Target, STAS/SEC14 domain-containing protein (the sequence shown may be one domain of it): MSLHELPFAKIIILREDIAEVMINDGVEMDVNMVGQYHDFLLSHLRAPFSLLVNKVNSYTYNFDAQQKLATLKEINVMAVVAYNRATILSTETLASYPRDERWNLKVFLNRSDAMAWLLSKQGVCSIASAYARLTGQQDTR
Starting binder, a nanobody: EVQLVESGGGLVQAGESLRLSCAASGSIENARALGWYRQPPGKQREGVAAIYKGGIESYAESVKGRFAISKANAKNTVYLQMNSLRPEDTAVYYCKVLLDRKEYWGQGTQVTVSS

Predicted structure:
């Protein structure tokens, strides 16, 4: 686990394939910041990866950034922690915007529920499945 | 295809400085990210510092204020200035370049900080 600071965000690498993201208070994210954020994720995480978006601060995205945000194919799921109704509504509105890549996203009222769901979706190959793949019991690899 | 060669590692005492260099065989000007990573003894590799398109930088909290990343595009080189070194900074340091969706890694340089 390691904390990283960008000018507009703090990001915690919780596991090789899981990060927690906290955008700084008062930030208006633009398309360049979204690109830098995405490049951070690609540089520090093993794909496919999942994100805990912890909305402890108030921030916004301009129109172009909303379209670009979280369009990485390397993203498995996103768990969003929202601490009030306004944040829930704004998150659901943002998630409803048309994009090239649909978000696989769920909103939670607390971090522990969000983390539990995210871990269930960022899955672990069972020993039996790994063994079957190794031995070629299914048609192909 | 880009080859990366790190240099500047060595043995130093706590509180001293080192400067790492990473020379790339091709242009780094259009890299999406240029970064330094380290693997401490018996631990997983972790990010240390990076530069992204647009010139913004990220730092691990453990090195912020002590380390500074920089680049010289004309020399295809990325640097890590490491000040106020601590024994916990002991690791193999790796350079990485992200071009498009392809990562290129150096072979690493050992940094050892004695107390």

Every structure and every binding outcome below is computed by a prediction model, not measured in a laboratory; residues are numbered sequentially along each chain.

## Step 1: N30S/I56T

The starting nanobody is the first working design, and each step is compared with the working design of the moment. Here N30 in CDR1 becomes serine and I56 in CDR2 becomes threonine. The pair ranks far lower in silico, so the working design stays as it is. Before the change, N30 has no steady target contact, while I56 packs against the target's P7 and Q36. Afterwards the model finds no reliable placement, so no new contacts can be read. Threonine's smaller, more polar side chain probably fills the place beside P7 less well, though the pair does not isolate it.

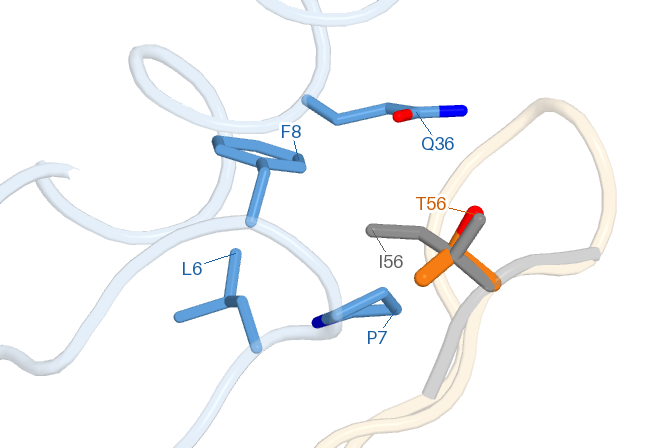
Close-up of I56T laid onto the earlier design's pose, with the old side chain gray, the new one orange and target residues L6, P7, F8 and Q36 blue. Here and below, any dashes link polar atoms that lie close in one sampled model; a bond that most other predictions lack is treated as absent in the text.

## Step 2: Y52F/E57T

Two CDR2 residues change: Y52 to phenylalanine and E57 to threonine. The double variant is a much poorer predicted binder and is set aside. In the working design, Y52 lies against the target's D39 and F40, while E57 makes only slight contact with E5, L6 and P7. The variant's pose is too uncertain to show what replaces these contacts. Phenylalanine keeps the aromatic ring and loses only the hydroxyl, so the old contacts do not clearly explain so large a drop, nor which change causes it.

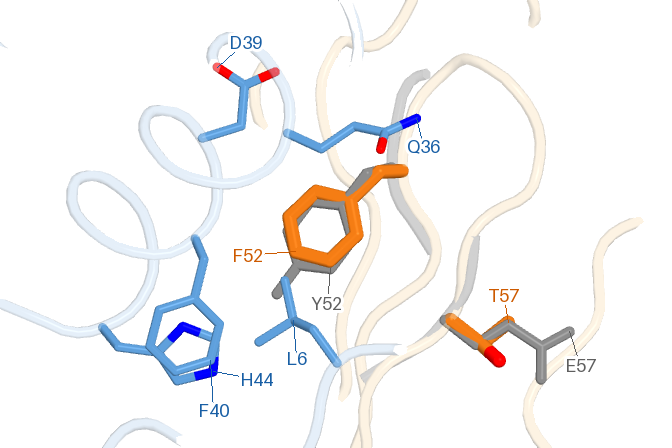
Close-up of Y52F and E57T laid onto the earlier design's pose, with target residues L6, Q36, D39, F40 and H44.

## Step 3: R32I/I56V

R32 in CDR1 becomes isoleucine, and I56 in CDR2 becomes valine. Predicted affinity decreases sharply, and neither change is kept. R32 packs on the target's D39 and forms a salt bridge with it; I56 sits against P7 and Q36. The model cannot place the variant with confidence. Isoleucine has no charge to offer D39, which is a likely part of the loss, but the valine change came along with it.

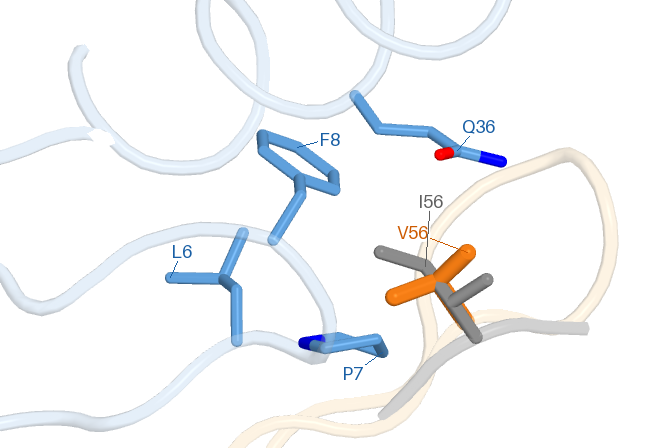
Close-up of I56V laid onto the earlier design's pose, with target residues L6, P7, F8 and Q36.

## Step 4: Y59L/R101E

Y59 in CDR2 becomes leucine, and R101 in CDR3 becomes glutamate. This variant underperforms in silico by a wide margin, and the working design is unchanged. Y59 pairs with the target's E5 through a hydrogen bond between the two backbones, and R101 forms a salt bridge with E74. No dependable pose emerges for the variant. Glutamate would put a negative charge where a positive one faced E74, a plausible source of repulsion, though the share of Y59L remains unknown.

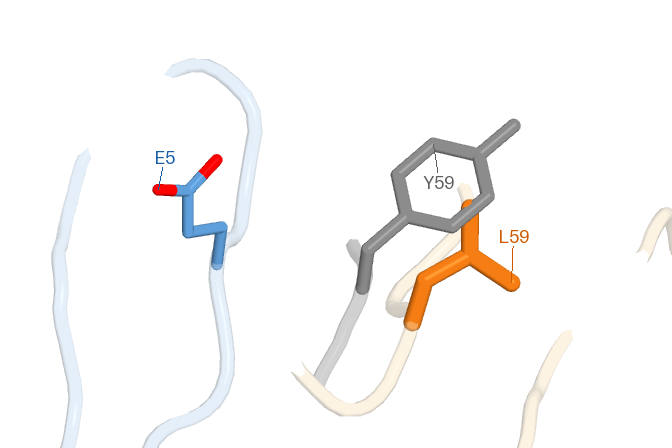
Close-up of Y59L, with target residue E5.

## Step 5: R32F

A single change turns R32 in CDR1 into phenylalanine. It is predicted to impair binding severely, and R32 stays. With nothing else altered, the drop belongs to this position. Arginine both packs on the target's D39 and bridges to it by charge; the model gives no trustworthy arrangement for the phenylalanine. A large aromatic ring offers bulk but no positive charge, so the unanswered charge of D39 is the likely problem.

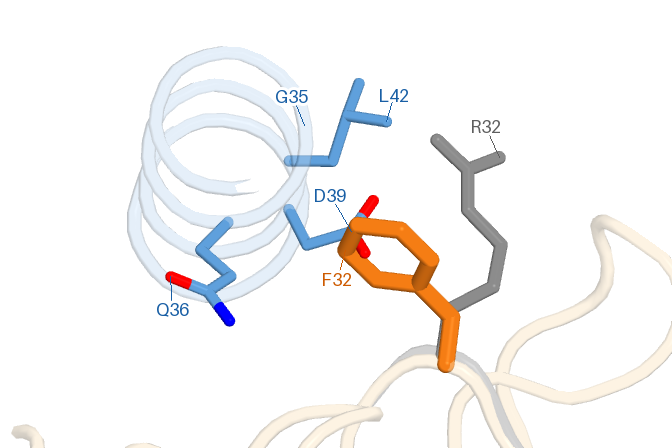
Close-up of R32F laid onto the earlier design's pose, with target residues G35, Q36, D39 and L42.

## Step 6: Y52T/I56V

Two CDR2 side chains shrink: Y52 to threonine and I56 to valine. The result ranks far lower than the working design, which carries on untouched. Y52 rests on the target's D39 and F40, and I56 on P7 and Q36. With the variant's position unresolved, its contacts stay unknown. Threonine is much smaller than tyrosine and has no ring, so cover over F40 is probably lost; how much valine adds cannot be told.

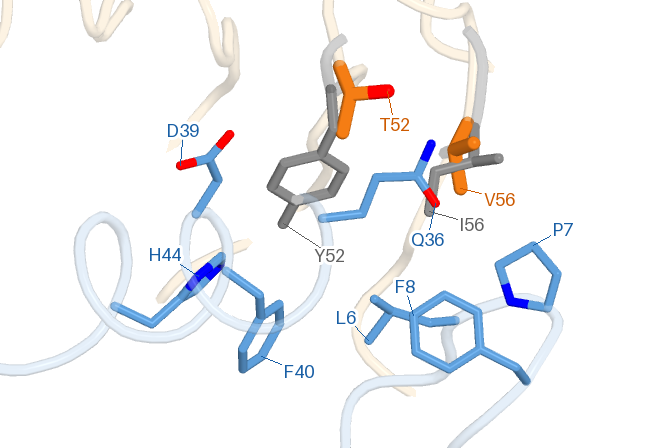
Close-up of Y52T and I56V laid onto the earlier design's pose, with target residues L6, P7, F8, Q36, D39, F40 and H44.

## Step 7: R32N/I56R

R32 in CDR1 becomes asparagine, while I56 in CDR2 becomes arginine. Predicted affinity falls steeply, and both changes are dropped. The working design has its arginine at 32, bridged to the target's D39, and a greasy isoleucine at 56, against P7 and Q36. The variant yields no pose firm enough to interpret. Asparagine is polar but uncharged, so it cannot replace the salt bridge; the long, charged arginine at 56 may also fit poorly, and the two effects are not separated.

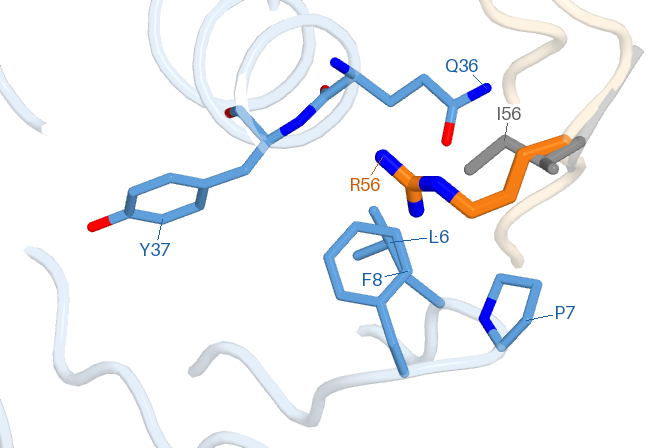
Close-up of I56R laid onto the earlier design's pose, with target residues L6, P7, F8, Q36 and the target's own Y37.

## Step 8: S58P/Y59G

Neighbors in CDR2 change together: S58 to proline and Y59 to glycine. The pair is a far poorer predicted binder, and the original residues remain. S58 packs on the target's L6 and F40, and the backbone of Y59 hydrogen-bonds to the backbone of E5. Once both are altered, the model loses a clear view of the complex. Proline stiffens a chain and glycine loosens it, so the backbone pairing with E5 may suffer, whichever change matters more.

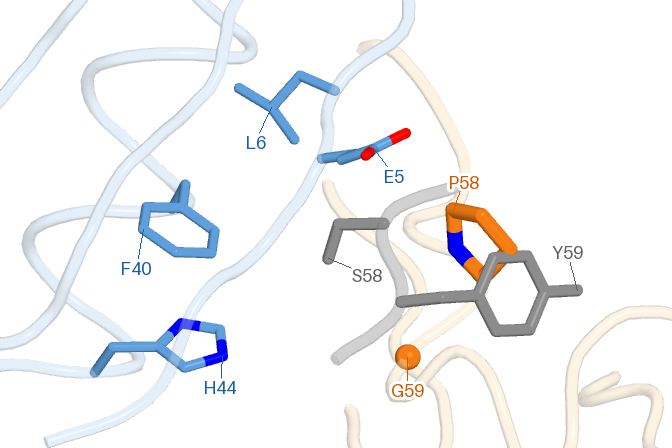
Close-up of S58P and Y59G, with target residues E5, L6, F40 and H44.

## Step 9: Y52L/I56V

Y52 becomes leucine and I56 becomes valine, both in CDR2. The variant ranks lower, a plain loss rather than a collapse, and is not carried forward. This time the contacts are readable. L52 packs on the target's D39 and F40 as tyrosine did, and also on Q36; V56 still meets P7 and Q36. Elsewhere, the binder's Y37 gains a hydrogen bond to S43 and packing on H44, and L98 reaches L42, but the backbone of K53 loses its hydrogen bond to Q36. That lost bond may outweigh the gains, though the contacts alone do not settle it.

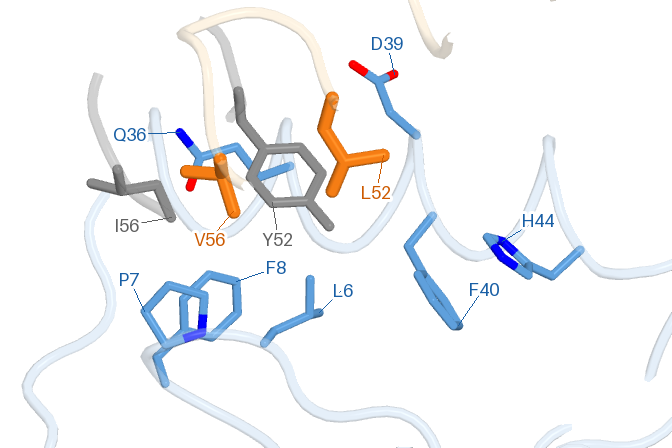
Close-up of Y52L and I56V, with target residues L6, P7, F8, Q36, D39, F40 and H44.

## Step 10: Y59S/R101D

Y59 in CDR2 becomes serine, and R101 in CDR3 becomes aspartate. In silico the variant underperforms heavily, leaving the working design in place. Y59 contributes its backbone bond to the target's E5, and R101 its salt bridge to E74. What the new residues do is unclear, since the predicted placement is unreliable. Aspartate near E74 sets negative against negative, a likely penalty, but serine at 59 may share the blame.

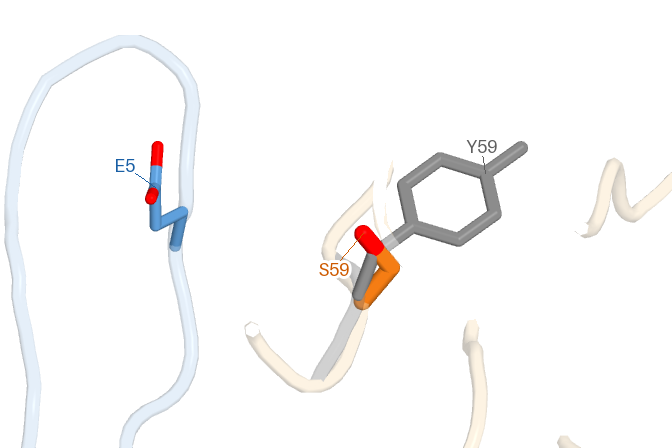
Close-up of Y59S laid onto the earlier design's pose, with target residue E5.

## Step 11: L99I

One CDR3 residue changes, L99 to isoleucine. Predicted affinity increases, and L99I joins the working design. Neither the old leucine nor the new isoleucine has a steady contact with the target. The one recorded gain is nearby, where R101 now also packs on the target's E74. The two side chains are equally greasy and differ only in shape, so a small shift in the loop is possible, but the contacts do not really explain the improvement.

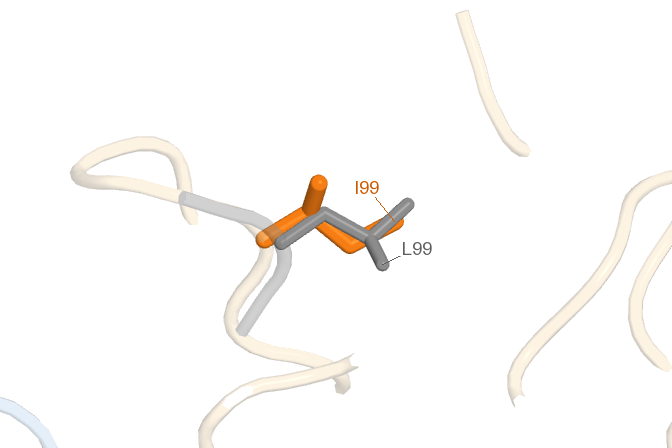
Close-up of L99I, where no target residue is close enough to be drawn.

## Step 12: Y52E

Y52 in CDR2 becomes glutamate, with nothing else altered. Binding is predicted to be strongly impaired, and tyrosine is kept. Y52 packs on the target's D39 and F40, and the variant has no settled pose to compare. Because the change stands alone, the loss can be assigned to it. Glutamate brings a negative charge toward D39, also negative, and gives up the aromatic ring beside F40, which together offer a likely reason.

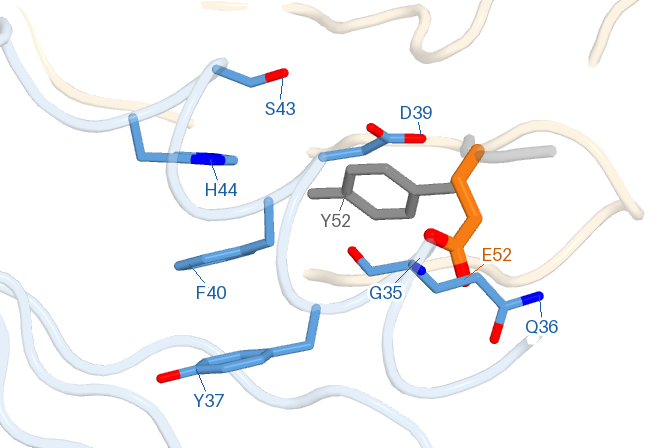
Close-up of Y52E laid onto the earlier design's pose, with target residues G35, Q36, D39, F40, S43, H44 and the target's own Y37.

## Step 13: R32T/Y59F

R32 in CDR1 becomes threonine, and Y59 in CDR2 becomes phenylalanine. The pair ranks far below the working design and is discarded. R32 holds the target's D39 by charge and packing, while Y59 bonds to E5 through its backbone. The model offers no firm placement afterwards. Threonine cannot carry the positive charge that D39 faces, the likelier cause given that R32F failed alone in the predictions, yet Y59F is not cleared by this test.

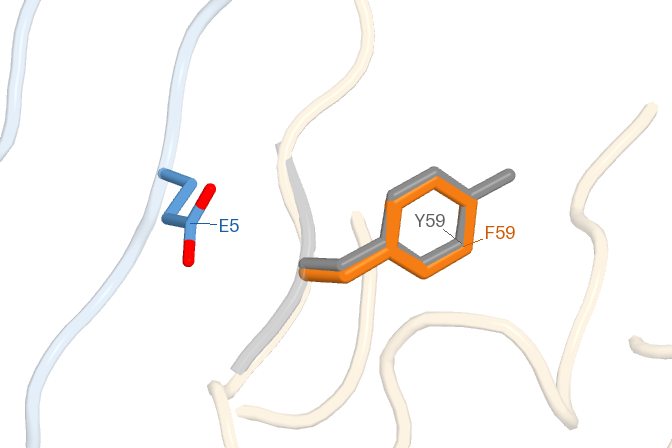
Close-up of Y59F laid onto the earlier design's pose, with target residue E5.

## Step 14: E57D/E103G

E57 in CDR2 becomes aspartate, and E103 in CDR3 becomes glycine. The double variant outperforms the working design in silico, and both changes are carried forward. D57 keeps the slight contact with the target's E5, L6 and P7, while G103 gives up a slight touch on L42. Around them, the binder's Y37 now packs on H44 and L98 on D39 and L42; K96 no longer packs on S43, nor R101 on E74. The greasy contact between L98 and L42 may help, but neither change can be credited separately.

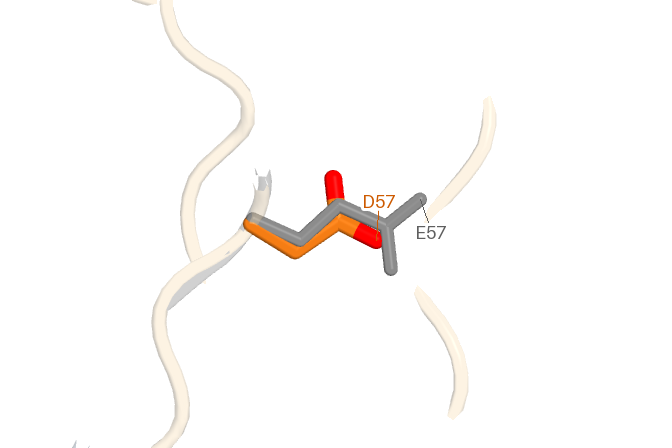
Close-up of E57D, where no target residue is close enough to be drawn.

## Step 15: A50S/Y59H

Two CDR2 residues change, A50 to serine and Y59 to histidine. The variant is a better predicted binder and becomes the working design. A50 had no steady contact; S50 now lightly touches the target's H44. H59 keeps the backbone-to-backbone hydrogen bond with E5. Since that bond does not depend on tyrosine's side chain, its survival is unsurprising, but the contacts hardly account for the gain, and the two changes are not separated.

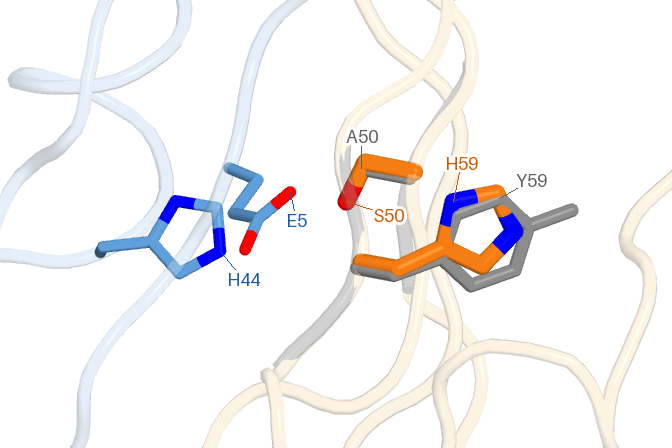
Close-up of Y59H and A50S, with target residues E5 and H44.

## Step 16: Y52F/K96H

Y52 in CDR2 becomes phenylalanine, and K96 in CDR3 becomes histidine. Predicted affinity decreases, by a plain rather than a large step, and the changes are left out. F52 packs on the target's Q36, D39 and F40 just as Y52 does. K96 used its side chain to hydrogen-bond to the backbone of S43; H96 only packs there, joined by the binder's Y37. The missing hydrogen bond is a plausible cost, although Y52F may contribute.

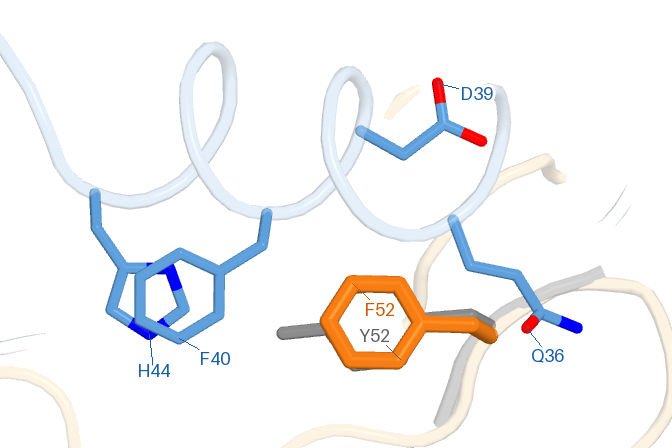
Close-up of Y52F, with target residues Q36, D39, F40 and H44.

## Step 17: S50P

S50 in CDR2, itself a recent arrival, becomes proline. The variant ranks far lower, so serine stays. S50 touches the target's H44 only lightly, and the model cannot settle on a pose for P50. So small a contact cannot explain so large a loss. Proline restricts the backbone, and a disturbed CDR2 is a reasonable guess at the cause.

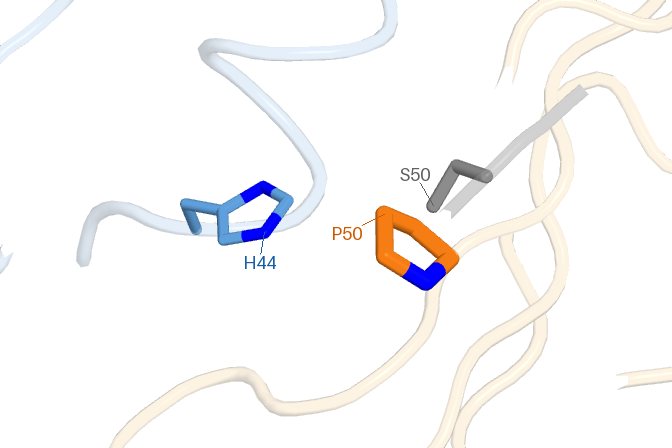
Close-up of S50P, with target residue H44.

## Step 18: Y52V/I56H

Y52 becomes valine and I56 histidine, both in CDR2. The pair is predicted to weaken binding greatly, and the working design stands. Y52 packs on the target's Q36, D39 and F40, and I56 on P7 and Q36; the variant's own contacts cannot be trusted. Valine is smaller than tyrosine and lacks its ring, so contact is probably lost there, with the effect of histidine left open.

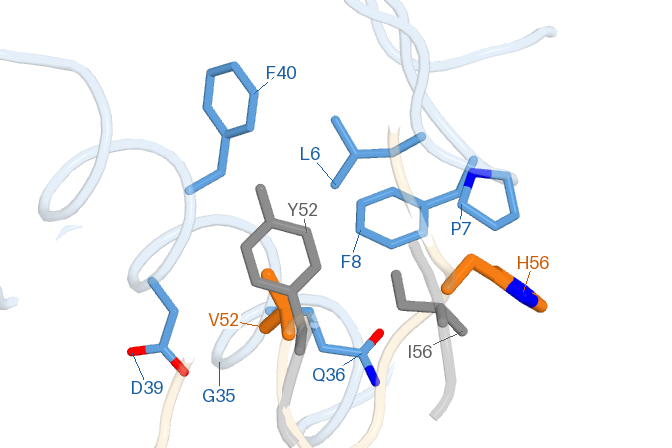
Close-up of Y52V and I56H laid onto the earlier design's pose, with target residues L6, P7, F8, G35, Q36, D39 and F40.

## The final design

The best design overall is the one from step 15, carrying A50S/E57D/Y59H/L99I/E103G. It ranks far above the starting nanobody in predicted affinity, and its modelled interface is confident.

Final design: EVQLVESGGGLVQAGESLRLSCAASGSIENARALGWYRQPPGKQREGVASIYKGGIDSHAESVKGRFAISKANAKNTVYLQMNSLRPEDTAVYYCKVLIDRKGYWGQGTQVTVSS

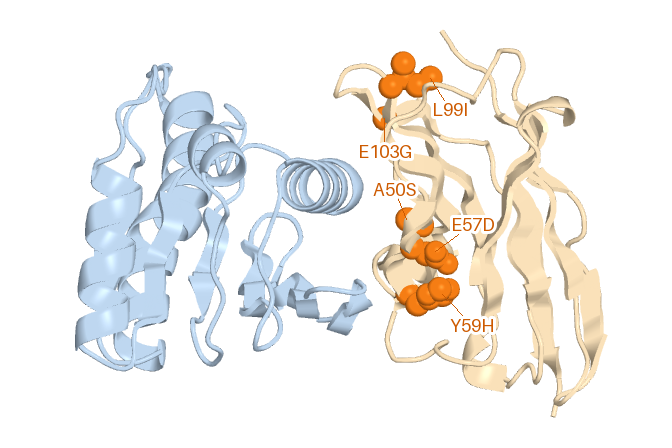
The whole final complex, with the target pale blue, the binder pale orange and the side chains that differ from the start shown as orange spheres.

## What this target wants from a binder

The predictions favor positive charge facing the target's acidic residues. R32 opposite D39 is the clearest case: phenylalanine alone fails badly, and every other uncharged replacement sits in a failing pair. R101 opposite E74 looks similar, but its acidic replacements were only tried alongside changes at Y59. K64, never varied, bridges to E5.

Position 52 favors tyrosine against Q36, D39 and F40. Glutamate alone is strongly disfavored; leucine and phenylalanine can keep the packing, yet every pair containing them ranks lower. I56 suits P7 and Q36, and no pair replacing it ranks higher, though it was never tested alone.

Backbone bonds matter too: K53 to Q36, E61 to L3, and residue 59 to E5. Histidine is accepted at 59 within a better-ranked pair, so tyrosine is not essential there. Proline is best avoided at 50, and is suspect at 58. Side-chain hydrogen bonds from Y37 and K96 to the backbone of S43 look worth keeping, the latter with some doubt.

Finally, L99I improves the prediction without touching the target, a reminder that contacts do not explain everything.